The target is FlgN, a flagellar protein from Vibrio. Its binding site is a long, mostly helical surface that mixes hydrophobic side chains with polar and charged ones.

Target sequence: MSSNRGQHIQAFMATISEDLKLYGLLHTLIIEQRLLYLEFKGDELAKNLKQQVPLLNRLNKNASQRTQCLRCLGLPNNSQSVVRILNALPESVRGRFATQWKSLNSVIEQCRKLNQENGQSSAAFHELLTELTQTSVTYEERLTEAL

Starting minibinder, 64 residues: MFTKEQKEKKDKLEDKELREAAKKNVNALEEVVEVYKKIIKLFQLHIGIPGYDEKEAEKFLKKL

The predicted pose of the binder on its target:
Amino acid sequence: MSSNRGQHIQAFMATISEDLKLYGLLHTLIIEQRLLYLEFKGDELAKNLKQQVPLLNRLNKNASQRTQCLRCLGLPNNSQSVVRILNALPESVRGRFATQWKSLNSVIEQCRKLNQENGQSSAAFHELLTELTQTSVTYEERLTEAL
Amino acid sequence: MFTKEQKEKKDKLEDKELREAAKKNVNALEEVVEVYKKIIKLFQLHIGIPGYDEKEAEKFLKKL
């Protein structure tokens, strides 16, 4: 049915607009996270991280929904399939949604780079966290080996 | 001016405050690691970005 295909396209497009807003909020939180970490503001950092979780859950749902929409349309999960969907839109709105998709990819890449930087700067502290939270790791390993 | 006893008590209080602040930072760092992993998984779900993982996208759909 043509309305079923249209529903999948419509659902796909709706996630783009929402994700632009959500990634904008996430981008702000990731920038703030770095500052709070560097200033040793642990309570404020924990609050920041709690704000990220619901954004991440919604973003994961929307990203997975886009994958599902492509599958239901019989399209491979790649960027060319997104271009095919955009080209199927009425000409009056095609340019707007193409711009939204391009903007979404840009903000995602910005968030990815910031997250990598945060992960790299926390590598030594991750090792410290392991030492501080592990008092019996070696003991536990010896028990496992004896079994 | 501080007596020896007052200086030692002040030093102990500062050490305790430093340890409590460090503990809060360690707890927050554990949460940073968990959120960092969630963000990495998020990028694995986005079509057209390096690291896209169709299997992880399918697993997440089953949770919804």

All structures and binding effects described here are computed, not measured. Each variant is made from, and compared with, the best design so far, called the reference. Swapped residues always belong to the binder.

## Positions 43, 45 and 60

Where does a variant with tyrosine in place of Phe43, proline in place of Leu45 and arginine in place of Phe60 land relative to the reference?

Below it, by prediction, and the start is kept. In the second helix, Phe43 rests against target Ile108, Cys111 and Arg112, and Leu45 against Asn60, while third-helix Phe60 makes little contact. The variant cannot be placed reliably. Proline may disrupt the helix, but no swap is isolated.

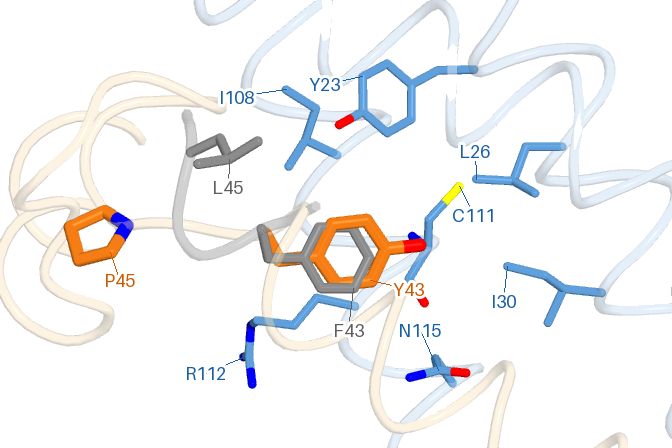
Tyrosine in place of Phe43 and proline in place of Leu45 near target Ile108, Cys111 and Arg112, with old side chains gray, new ones orange and target residues blue. In every panel, a dashed line is a polar contact in that particular model; the text counts only contacts that most of the models share.

## Positions 28, 47 and 49

What happens to binding with glutamine in place of Ala28, glutamate in place of Ile47 and valine in place of Ile49?

It is predicted to deteriorate, so none is kept. Second-helix Ala28 lies against target Gly42 and Leu45, and the loop isoleucines reach residues including Leu70 and Ile108. Polar replacements may suit these patches poorly, though there is no dependable pose to check.

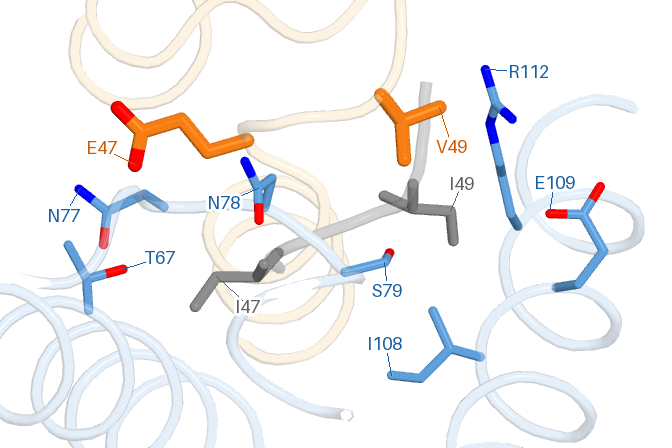
Glutamate in place of Ile47 and valine in place of Ile49, laid onto the reference pose near target Asn77, Asn78 and Ile108.

## Positions 24, 42 and 47

Do arginine in place of Lys24, glutamate in place of Leu42 and alanine in place of Ile47 weaken or strengthen the association?

They weaken it in the model and are dropped. In the second helix, Lys24 forms a salt bridge with target Asp43, and Leu42 nestles against Tyr23, Leu59 and Asn60. The variant's placement is uncertain, but burying a charge and shortening the loop side chain could both be costly.

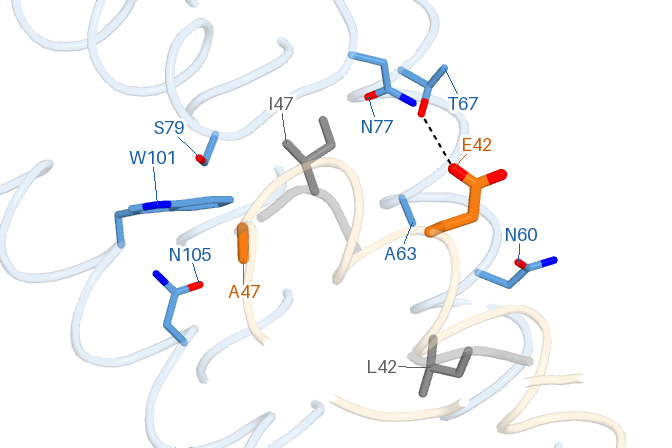
Alanine in place of Ile47 and glutamate in place of Leu42 near target Asn60, Asn77 and Trp101.

## Position 64

With methionine in place of Leu64, does binding drop?

No, predicted binding holds steady, and the start remains the reference. This terminal leucine touches target Lys61, whereas methionine finds no lasting partner, suggesting that the contact matters little.

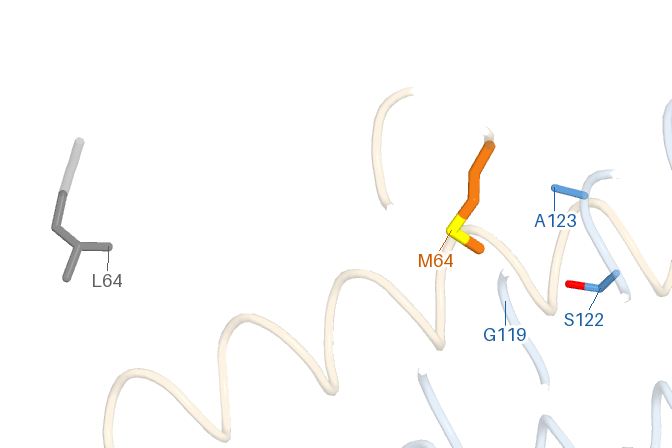
Methionine in place of Leu64 near target Gly119, Ser122 and Ala123, with the old binder laid onto the new pose.

## Position 32

Would tyrosine in place of Val32 count as an affinity-maturing swap?

Yes, predicted affinity rises greatly, and this variant becomes the reference. Valine, midway along the second helix, touches target Leu45 and Leu49. Tyrosine keeps Leu49, reaches Gln33, Asn118, Gly119 and Ser122, and hydrogen-bonds to the side chain and backbone of Asn115. Its ring seems to fill space valine cannot, carrying a hydroxyl to polar partners.

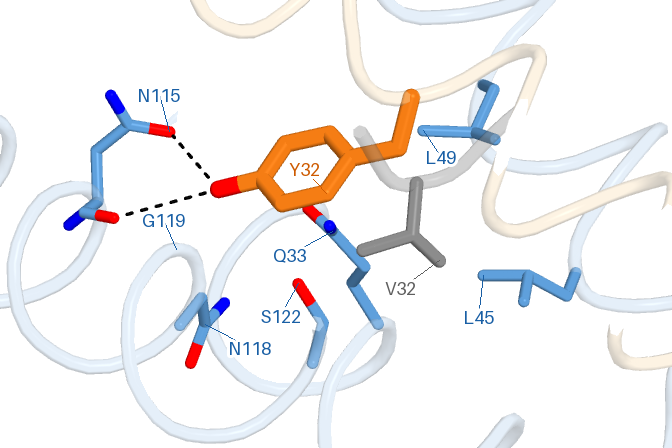
Tyrosine in place of Val32 among target Leu49, Asn115, Asn118 and Ser122.

## Positions 25, 39 and 46

Where does the binder land with phenylalanine in place of Asn25, tyrosine in place of Ile39 and glutamate in place of His46?

Above the reference in predicted binding, so all three carry forward. In the second helix, Phe25 gives up a hydrogen bond to the backbone of target Tyr37 but spreads onto Leu45 and Phe125. Tyr39 keeps isoleucine's partners, adds Leu26 and Ile30, and hydrogen-bonds to Gln52.

In the loop, Glu46 trades histidine's contacts with target Trp101, Leu104 and Asn105 for a hydrogen bond to Tyr23 and a salt bridge with Arg66, although it approaches the like-charged Asp19. No single swap can take the credit.

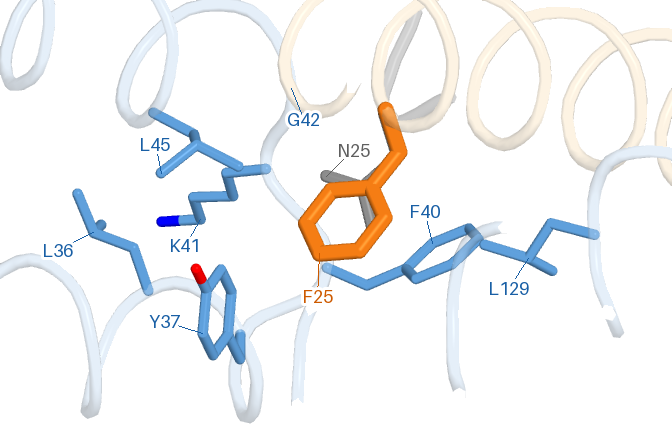
Phenylalanine in place of Asn25 beside target Tyr37, Phe40, Leu45 and Leu129.

## Position 29

What happens to binding when the binder carries tyrosine in place of Leu29?

Computed binding deteriorates, so leucine stays. From the second helix it touches target Tyr37, Ser122, Phe125 and His126. Tyrosine loses Tyr37 and Phe125, and binder Phe25 also parts from Phe125. The larger ring probably fits this aromatic patch poorly.

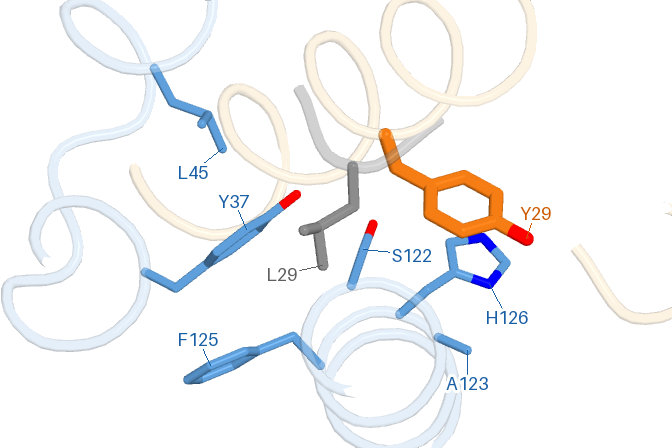
Tyrosine in place of Leu29 near target Tyr37, Ser122, Phe125 and His126.

## Position 46

Does leucine in place of Glu46 weaken or strengthen the association?

Neither, in the model, and glutamate stays. Leucine keeps only this loop position's contact with target Ile108. Losing the bonds to Tyr23 and Arg66 may be offset by relief from repulsion with Asp19, or those bonds may add little.

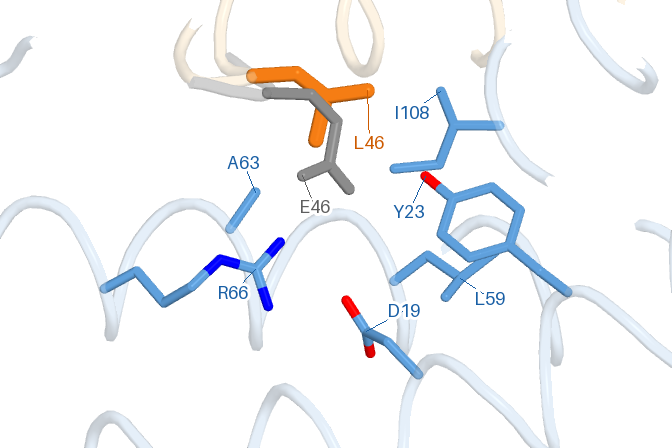
Leucine in place of Glu46 near target Asp19, Tyr23, Arg66 and Ile108.

## Positions 46, 47 and 60

Consider glycine in place of Glu46, proline in place of Ile47 and leucine in place of Phe60: does binding drop?

Yes, it is predicted to drop, and the reference stands. Glycine replaces glutamate's contacts with a backbone hydrogen bond to target Thr67. Proline keeps most of isoleucine's partners, and leucine still touches Gly119. Binder Pro50 and Gly51 lose backbone hydrogen bonds to target Arg112, so a reshaped loop may be responsible.

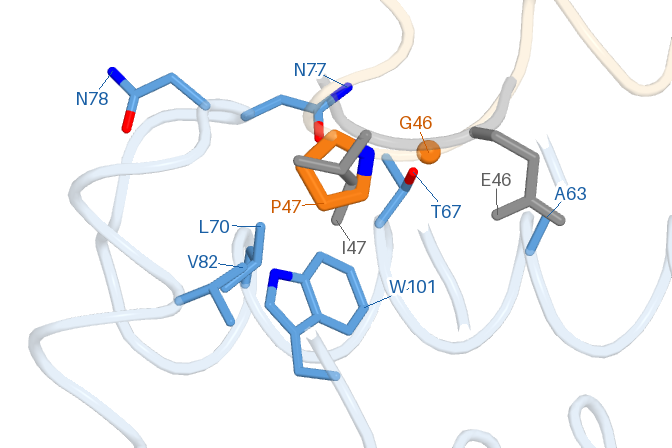
Proline in place of Ile47 and glycine in place of Glu46 near target Thr67, Leu70 and Trp101.

## Position 42

Would lysine in place of Leu42 mature affinity?

No, predicted affinity erodes severely, and leucine stays. It sits against target Tyr23, Leu59 and Asn60, while the lysine variant has no trustworthy pose. This largely hydrophobic spot probably resists charge, consistent with the earlier variant carrying glutamate here.

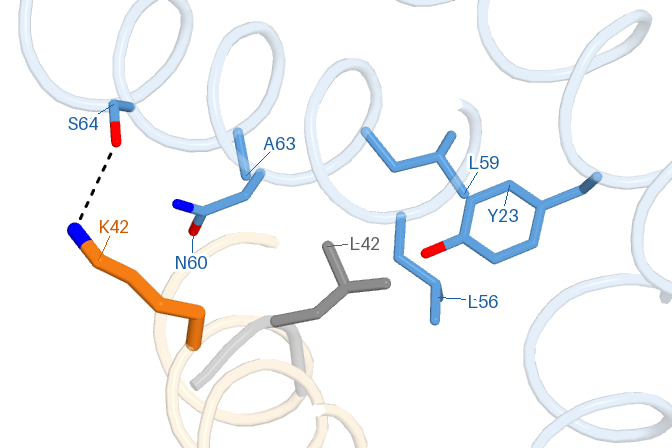
Lysine in place of Leu42 near target Tyr23, Leu59 and Asn60.

## Proline at position 47

Where does proline in place of Ile47 land on its own?

On par with the reference in predicted binding, so it is not adopted. Proline loses target Phe12 and Leu70, keeps Asn78, Val82 and Trp101, and adds Asn77. Its nonpolar ring apparently suffices, so the earlier decline with proline likely involves the accompanying swaps.

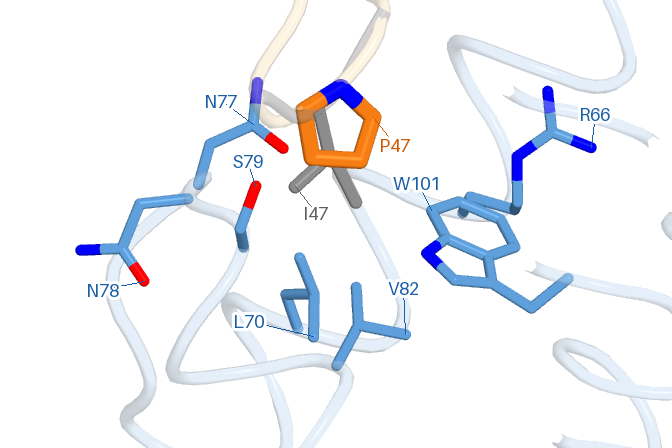
Proline in place of Ile47 beside target Asn77, Asn78, Val82 and Trp101.

## Position 60

What happens to binding with glutamine in place of Phe60?

It is expected to stay level, and phenylalanine remains. The ring lies on target Gly119 and Ala123, while glutamine touches Gly119 and Gln120 and hydrogen-bonds to the Gly119 backbone. This surface seems to accept either chemistry.

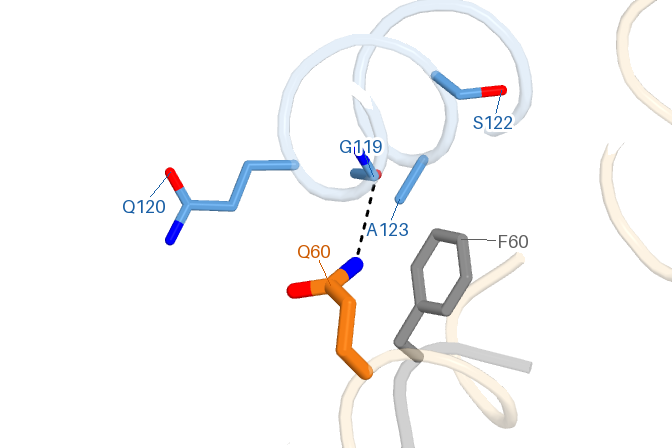
Glutamine in place of Phe60 near target Gly119, Gln120 and Ala123.

## Position 10

Does isoleucine in place of Lys10 weaken or strengthen the association?

It strengthens the modelled association, giving a new reference. Lysine, in the first helix, has no stable partner, whereas isoleucine settles on target Thr133. Binder Met1 also gains a backbone hydrogen bond to target His126, and binder Phe2 meets His126 and Leu129. A nonpolar side chain may help this end lie against FlgN.

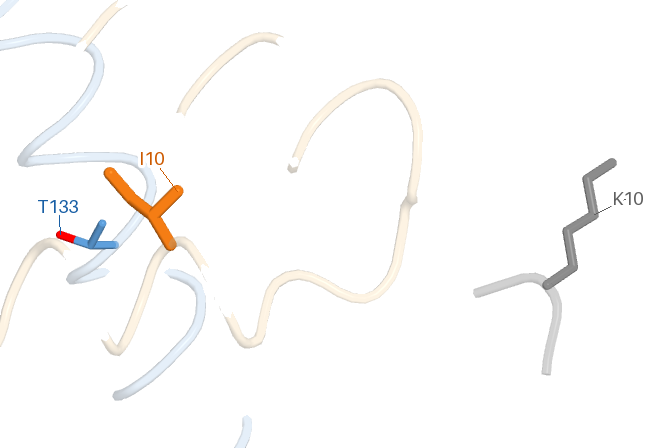
Isoleucine in place of Lys10 beside target Thr133, with the old binder laid onto the new pose.

## Position 25

With glycine in place of Phe25, does binding drop?

No, computed binding holds steady, and the reference is unchanged. The ring covers a patch including target Tyr37, Phe40, Phe125 and Leu129, which glycine only grazes. The contacts do not explain why losing so much packing costs so little.

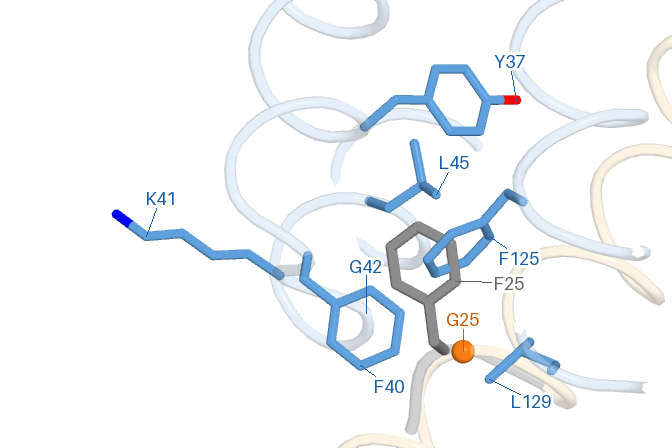
Glycine in place of Phe25 near target Tyr37, Phe40, Phe125 and Leu129.

## Histidine at position 47

Would histidine in place of Ile47 be an affinity-maturing swap?

No, it erodes predicted affinity and is dropped. Isoleucine tucks among target Phe12, Leu70, Asn78, Val82 and Trp101, while histidine merely brushes Asn77. Unlike proline, it may be too polar or awkwardly shaped for this pocket.

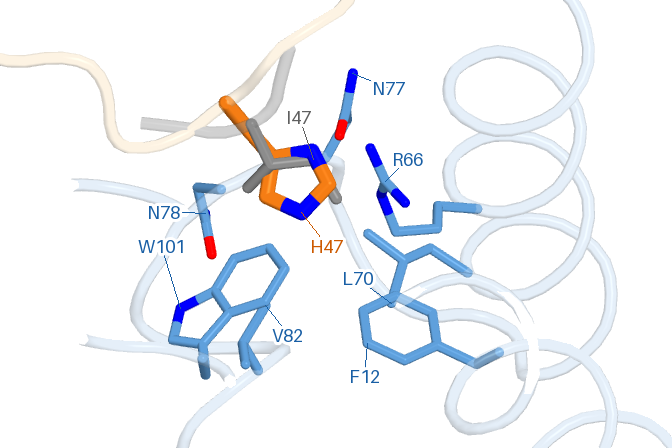
Histidine in place of Ile47 near target Phe12, Leu70, Asn77 and Trp101.

## Position 38

Where does leucine in place of Lys38 land relative to the reference?

About level in predicted binding, so lysine stays. Both lean on target Leu56 from the second helix. Only lysine hydrogen-bonds to Asn57, a bond that appears dispensable.

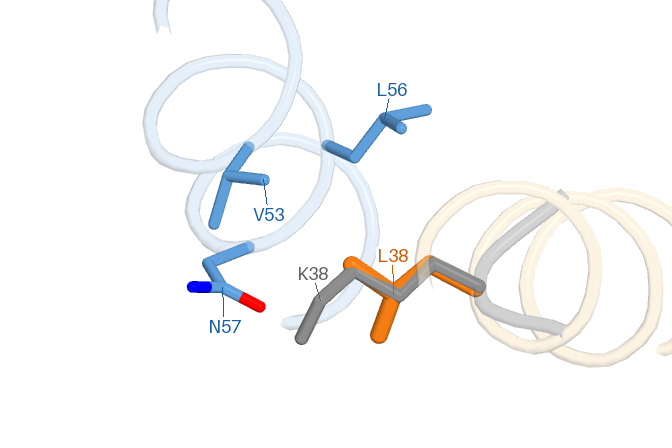
Leucine in place of Lys38 near target Val53, Leu56 and Asn57.

## What does FlgN want from a binder?

The best design carries isoleucine in place of Lys10, phenylalanine in place of Asn25, tyrosines in place of Val32 and Ile39, and glutamate in place of His46. Its interface is confidently modelled, and its predicted binding is far better than the start's.

Its sequence: MFTKEQKEKIDKLEDKELREAAKKFVNALEEYVEVYKKYIKLFQLEIGIPGYDEKEAEKFLKKL

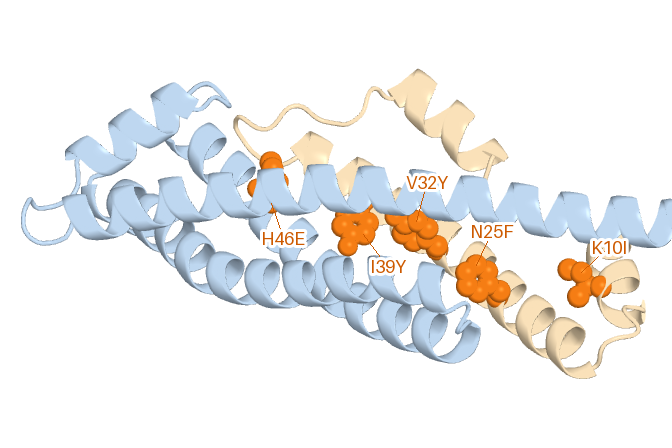
The whole final complex, with the target pale blue, the binder pale orange and side chains that differ from the start as orange spheres.

The predictions favor an interface carried by the binder's second helix and the following loop. They prefer tyrosine at 32, reaching target Asn115; leucine at 42, against target Tyr23 and Leu59; and a nonpolar residue, isoleucine or proline, at 47, beside target Val82 and Trp101. Isoleucine at 10 extends the interface along the first helix. Binder Tyr39 is a plausible contributor, since its companion swaps can each be replaced without apparent cost, but it is never tested alone.

Binder positions 25, 38, 46, 60 and 64 tolerate the single swaps tried. The predictions disfavor charge at 42, histidine at 47 and tyrosine in place of Leu29. Proline within the second helix is also suspect, though that evidence comes only from a combined variant.